# Minibinder variants against the biotin carboxyl carrier protein of acetyl-CoA carboxylase

Target sequence: MVGTFYRSPAPGAAAFAEVGQTVSVGDTVCIVEAMKMMNQIEADKSGVIKAILVEDGEPVEFDQPLVIIA

Starting binder: NNKLKAILKILIALFARMIRILKSPDPNYVEKLEKLAKKSEKAAAKIKDSARAKRSVRQAKKVVEVAPEISKEKLAEAIEWIARKLKEILAAQ

Here is the predicted structure of the unmutated complex.
Amino acid sequence: MVGTFYRSPAPGAAAFAEVGQTVSVGDTVCIVEAMKMMNQIEADKSGVIKAILVEDGEPVEFDQPLVIIA
Amino acid sequence: NNKLKAILKILIALFARMIRILKSPDPNYVEKLEKLAKKSEKAAAKIKDSARAKRSVRQAKKVVEVAPEISKEKLAEAIEWIARKLKEILAAQ
């Protein structure tokens, strides 16, 4: 998917997830805006967010790693 | 742009070395990855006209920073993806 990465649902809103936060499968970790749609991206495993690899407003591509959960 | 092409070739070679290290039983892989990431940052600092290449190197730095905390398999997957993007950027030049 080619789109734009966002950590929050709206400008000024709190991020869905932060480095150091524990998440469960299905938790929203970020949004990718593509084709004028906001696609919520969910954690695919449970664990701790170790890194967020992309910054707000940056373009992202299909299968690009966005976050690291361990 | 011959300068950008030369820098991209250097970056691709550095990332190939990272991948080779990750696929080997090298007990010192974290230190070696950190050194290679530092060299990659120095090379990328010379790029003036490819935001995509600079973002790719920044992403690799973030991956290497957490290397002790994640599996070599996950490290390799992330580094391989970034190396493919650098090759795509070079091919488009």
């Amino acid at each position: 998917m080619v789109g734009t990465f966002y950590r929050s649902p709206a400008p000024g809103a709190a991020a869905f997830a932060e480095v150091g936060q524990t998440v469960s499968v299905g938790d929203t970790v970020c949004i990718v805006e593509a084709m004028k749609m906001m696609n919520q991206i969910e954690a695919d495993k449970s664990g701790v967010i170790k890194a967020i690899l992309v910054e707000d407003g940056e373009p992202v591509e299909f299968d690009q790693p966005l976050v690291i959960i361990a | 742009n011959n300068k950008l092409k030369a820098i991209l070739k250097i970056l691709i070679a550095l990332f190939a070395r990272m991948i080779r290290i990750l696929k080997s039983p090298d007990p010192n892989y974290v230190e070696k990855l950190e050194k290679l990431a530092k060299k990659s940052e120095k090379a990328a600092a010379k790029i003036k006209d490819s935001a995509r290449a600079k973002r790719s190197v920044r992403q690799a730095k973030k991956v290497v920073e957490v290397a002790p905390e994640i599996s070599k398999e996950k490290l390799a997957e992330a580094i391989e993806w970034i190396a493919r993007k650098l090759k795509e950027i070079l091919a488009a030049q």

Every structure here, and every verdict on whether a mutation strengthens, weakens or maintains binding, is computed rather than measured.

## 1. R55Y

R55Y sharply reduces predicted binding relative to the starting design, which remains the reference. Arg55, on binder helix 3, lies against the target's Glu58 and Pro59. With tyrosine there, the binder cannot be placed reliably, so there are no new contacts to inspect. A flexible, positive side chain plausibly suits this acidic spot better than a rigid, neutral ring.

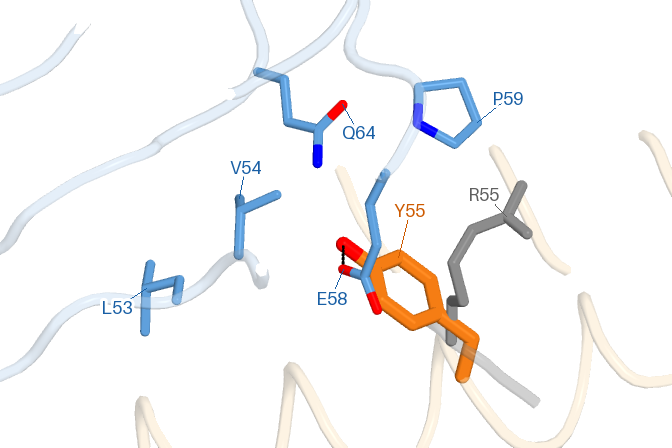
R55Y, with the old side chain in gray, the new one in orange, and target residues Leu53, Val54, Glu58, Pro59 and Gln64 in blue. Here and below, any dashes link polar atoms that lie close in one sampled model; a bond that most other predictions lack is treated as absent in the text.

## 2. R55H

With R55H, computed binding again goes far down. The model gives no dependable arrangement to replace the one in which arginine rests on target Glu58 and Pro59. Histidine is shorter and mostly uncharged, so both substitutions suggest that arginine's reach, its charge or both matter here.

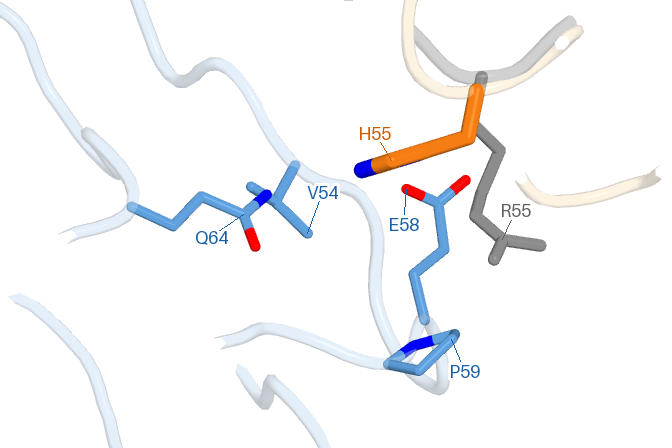
R55H beside target Val54, Glu58, Pro59 and Gln64.

## 3. W81I

Predicted binding is reduced by W81I, on binder helix 4. The tryptophan covers the target loop at Asp63, Gln64 and Pro65 and hydrogen-bonds to the Asp63 backbone. The variant's docking is uncertain, but isoleucine has neither a broad ring face nor a side-chain donor, which may explain the loss.

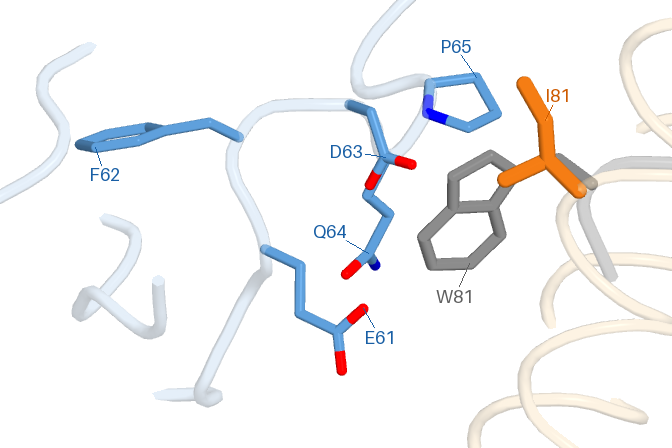
W81I and the target loop from Glu61 to Pro65.

## 4. A78V

A78V greatly improves predicted binding and becomes the reference. Alanine at this helix 4 position only grazes target Pro65, whereas valine sits against its ring. The added methyl groups probably fill a nonpolar gap at the interface. Binder Val63 loses its packing with target Leu53, evidently an affordable loss.

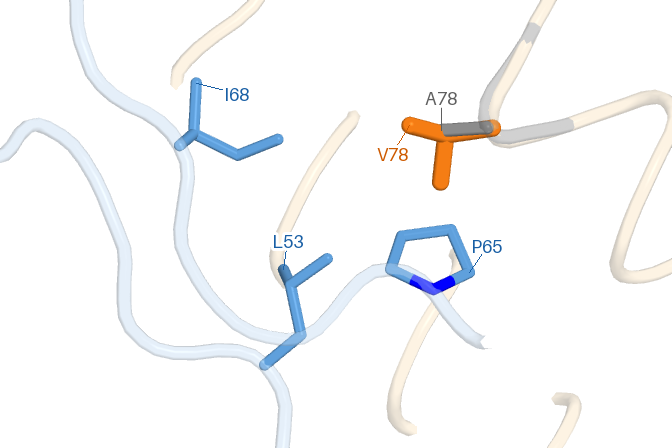
A78V with target Leu53, Pro65 and Ile68.

## 5. Q59H, V63A and K74T

Together, Q59H, V63A and K74T raise computed binding, and all three are carried forward. On binder helix 3, Gln59 lies against target Leu53 and hydrogen-bonds to Gln64. Histidine extends the packing to target Val54 and bonds to Glu58 instead.

Binder Ala63 gives up valine's packing with target Ile68 and only skims that residue and Leu53. Position 74, on helix 4, hardly reaches Ile68 as either lysine or threonine. Binder Trp81 also gains contact with target Glu61. The histidine is a tempting explanation, but the three contributions cannot be separated.

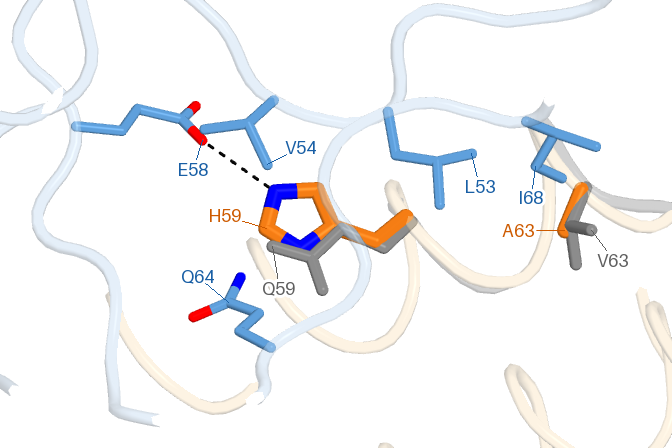
Q59H and V63A among target Leu53, Val54, Glu58, Gln64 and Ile68.

## 6. R58Y

R58Y lowers predicted binding, so the arginine stays. From binder helix 3 it forms salt bridges with target Glu55 and Glu58, while tyrosine offers only a hydrogen bond to Glu55. Elsewhere, binder Lys62 gains a bond to the backbone of target Ile52, and binder His59 loses its packing with target Leu53. The likely cost is the removal of a positive charge from between the glutamates.

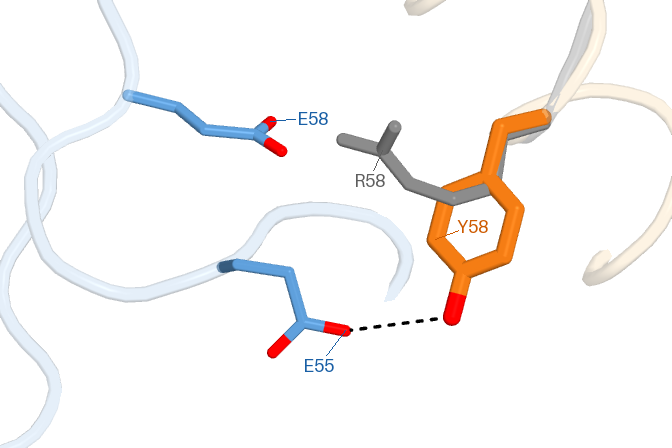
R58Y next to target Glu55 and Glu58.

## 7. W81L

Computed binding goes down with W81L. The reference tryptophan spans target Glu61, Asp63, Gln64 and Pro65; leucine keeps only Pro65 and cannot bond to the Asp63 backbone. New packing of binder Ile70 against target Ala70, and of binder Val78 against target Ile68, does not make up the difference. Hydrophobicity alone seems insufficient for this largely polar loop.

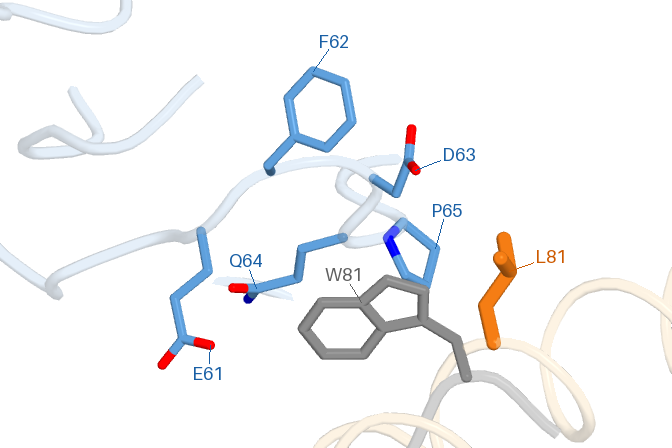
W81L with target Glu61, Phe62, Asp63, Gln64 and Pro65.

## 8. V78G

V78G causes a large drop in predicted binding. Glycine scarcely reaches target Pro65, where valine is well seated, although binder His59 picks up a hydrogen bond to the backbone of target Leu53. Like the comparison with alanine, this points to a need for nonpolar bulk over the proline. Glycine may also make helix 4 less stable.

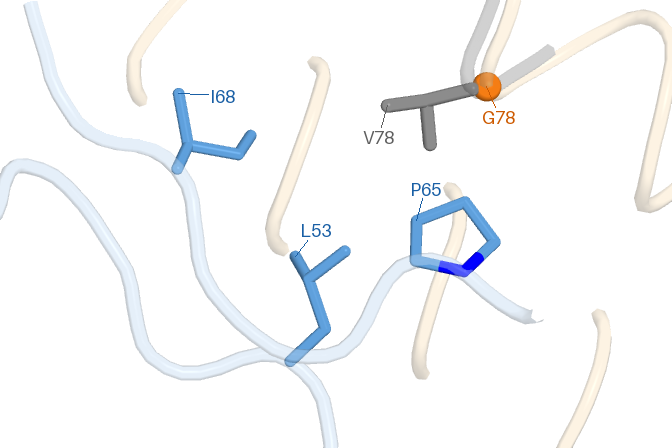
V78G near target Leu53, Pro65 and Ile68.

## 9. W81R

With W81R, predicted binding is reduced. Arginine preserves the hydrogen bond to the backbone of target Asp63, adds a salt bridge to its side chain and still meets Pro65. Binder Ile70, Val78 and Ile82 also gain packing with target Ala70, Ile68 and Pro65, respectively. What disappears is the ring's packing across target Glu61, Asp63 and Gln64, which suggests that broad coverage is worth more here than a complementary charge.

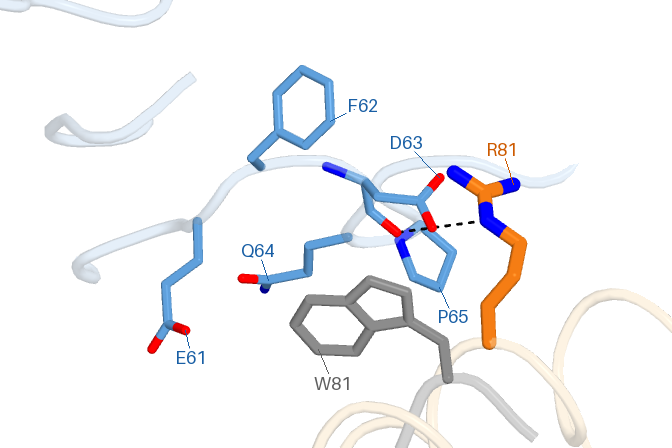
W81R alongside target residues Glu61 to Pro65.

## 10. I82H

I82H improves predicted binding and joins the reference. Isoleucine at this helix 4 position has no persistent contact with the target, and histidine only brushes target Gln64. The clearer changes are indirect: binder His59 gains a hydrogen bond to that glutamine, and binder Val78 now also meets target Leu53. A more polar neighbour may help the interface settle, but the histidine's own contact does not explain the gain.

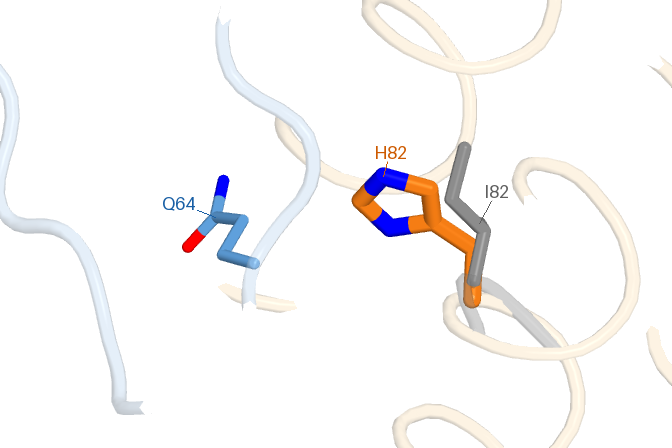
I82H and target Gln64.

## 11. K38E, H59Y and K85M

The combination of K38E, H59Y and K85M brings computed binding down, and none is kept. Binder position 38, on helix 2, makes no lasting target contact in either form. Tyr59 lies against target Leu53, Val54 and Glu58 and retains the hydrogen bond to Glu58, but lacks histidine's bonds to Gln64 and the Leu53 backbone.

On binder helix 4, Met85 replaces a salt bridge to target Glu61 with simple packing, and binder Glu88 no longer sits near that like charge. The lost polar interactions could account for the decline, though no single mutation can be blamed.

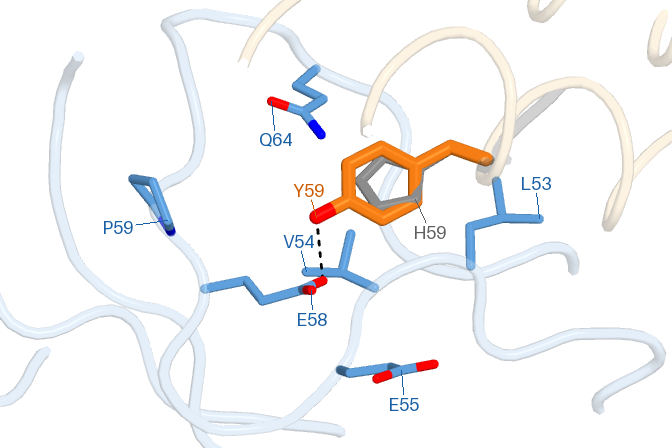
H59Y among target Leu53, Val54, Glu55, Glu58, Pro59 and Gln64.

## 12. W81S

Predicted binding falls steeply with W81S. Serine touches target Pro65 but gives up the rest of the tryptophan's footprint, including the bond to the Asp63 backbone. Binder Lys85 now leans on target Glu61 and Gln64 without rescuing the variant. Such a small side chain presumably leaves much of the loop uncovered, in keeping with the losses for isoleucine, leucine and arginine.

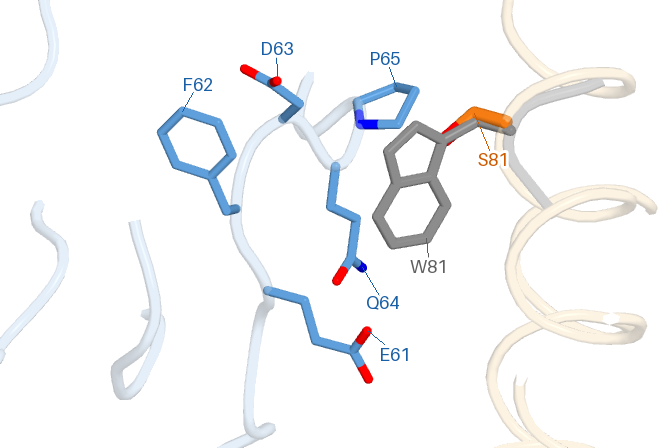
W81S at the target loop running from Glu61 to Pro65.

## 13. K62R, V78I and E88K

K62R, V78I and E88K leave predicted binding essentially unchanged, and the reference stands. On binder helix 3, Arg62 keeps lysine's packing with target Leu53 and its salt bridge to Glu55, adding a bond to the Leu53 backbone and packing against Glu55. Binder Ile78 reaches target Ile68 as well as Leu53 and Pro65.

On helix 4, Lys88 removes a negative charge near target Glu61 but finds no stable partner, while binder Lys85 gains packing with that glutamate. These changes look favorable, yet bring no net gain; they may be individually neutral or may offset one another.

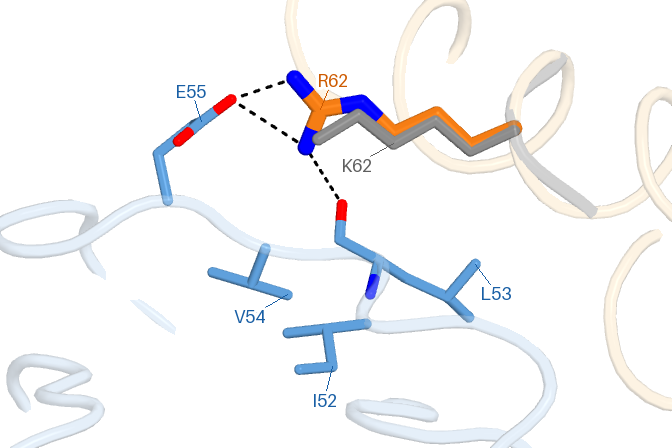
K62R beside target Ile52, Leu53, Val54 and Glu55.

## 14. R52H, R55V and K85H

When R52H, R55V and K85H are combined, computed binding goes down heavily. Binder Arg52, on helix 3, and Lys85 both lose their salt bridges to target Glu61: His52 has no regular contact, and His85 only a marginal one. Val55 just grazes target Glu58, where arginine lies along both Glu58 and Pro59.

Binder His59 also loses its bond to target Gln64, and binder Val66 its packing with target Ala51, though binder Lys62 gains a bond to the target's Leu53 backbone. Stripping so much positive charge from an acidic surface is the probable cause, with each mutation's share unresolved.

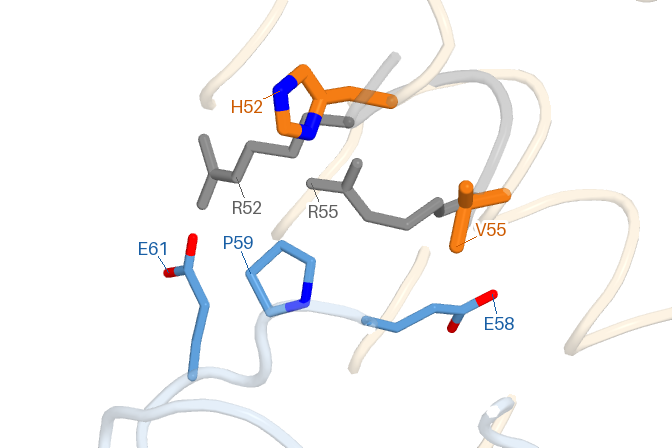
R55V and R52H with target Glu58, Pro59 and Glu61.

## 15. H59N, I70L and T74V

The variant carrying H59N, I70L and T74V shows greatly reduced predicted binding. Asn59 makes only glancing contact with target Leu53, Val54, Glu58 and Gln64, which histidine engages through packing and hydrogen bonds. In the binder's loop, Leu70 meets target Lys50 and Ile68 just as isoleucine does. Binder Val74 gains packing with target Ile68, while binder Val66 loses target Ala51. The weakened network at position 59 is the most plausible cause, although that mutation is not tested alone.

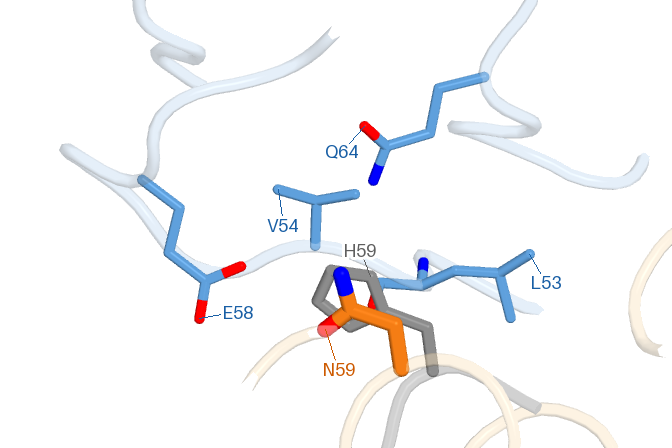
H59N with target Leu53, Val54, Glu58 and Gln64.

## 16. V66Y

V66Y, on binder helix 3, reduces predicted binding. Valine rests on target Ala51, and tyrosine spreads onto Lys50 and Leu53 too. Binder Thr74 and His82 gain packing with target Ile68 and Gln64, respectively. Further along helix 3, however, Arg55 loses its packing with target Glu58, Arg58 its salt bridge to target Glu55, and His59 its packing with target Leu53. The large ring may shift the helix, buying local contact at the expense of interactions elsewhere.

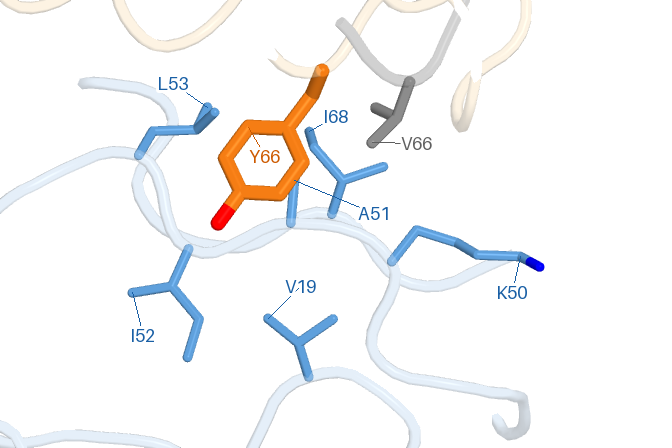
V66Y amid target Val19, Lys50, Ala51, Ile52, Leu53 and Ile68.

## 17. R52W

After R52W, computed binding is about the same, and the reference keeps its arginine. The salt bridge to target Glu61 gives way to tryptophan packing across target Pro59, Val60 and Glu61. The added surface contact apparently compensates for the lost charge pair.

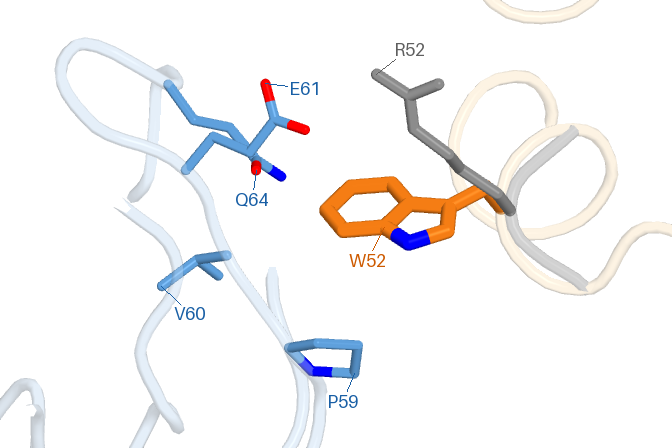
R52W beside target Pro59, Val60, Glu61 and Gln64.

## The best design and what the target favors

The best design is variant 10, which carries Q59H, V63A, K74T, A78V and I82H. Its predicted binding is much improved over the start, and its interface is modelled with confidence.

Final binder: NNKLKAILKILIALFARMIRILKSPDPNYVEKLEKLAKKSEKAAAKIKDSARAKRSVRHAKKAVEVAPEISKETLAEVIEWHARKLKEILAAQ

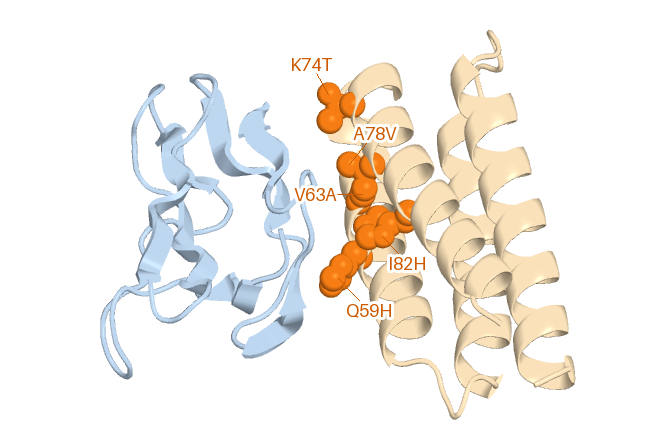
The whole final complex, with the target in pale blue, the binder in pale orange and the side chains that differ from the start as orange spheres.

The predictions favor a binder whose helices 3 and 4 cover target Leu53 and Pro65 and meet the surrounding acidic residues with positive charge. On helix 4, position 81 does best as tryptophan, which combines a broad face with a hydrogen bond to the backbone of target Asp63. Position 78 favors a branched nonpolar side chain: valine far outperforms alanine and glycine, and isoleucine is tolerated in combination. Histidine is preferred to isoleucine at 82, perhaps indirectly.

On helix 3, arginine is favored at 55 and 58, facing target Glu58 and its neighbours. Binder His59 combines packing with hydrogen bonds, though its support comes only from combined mutations. Position 52 accepts arginine or tryptophan. Binder Lys62, Lys85 and Glu69 pair with target Glu55, Glu61 and Lys50, respectively, and binder Ile70 rests on target Lys50 and Ile68, but their individual importance is untested.

The predictions argue against replacing binder Trp81, shrinking position 78, exchanging Arg55 or Arg58 for neutral rings, removing several positive charges at once, or putting a bulky tyrosine in place of the compact Val66.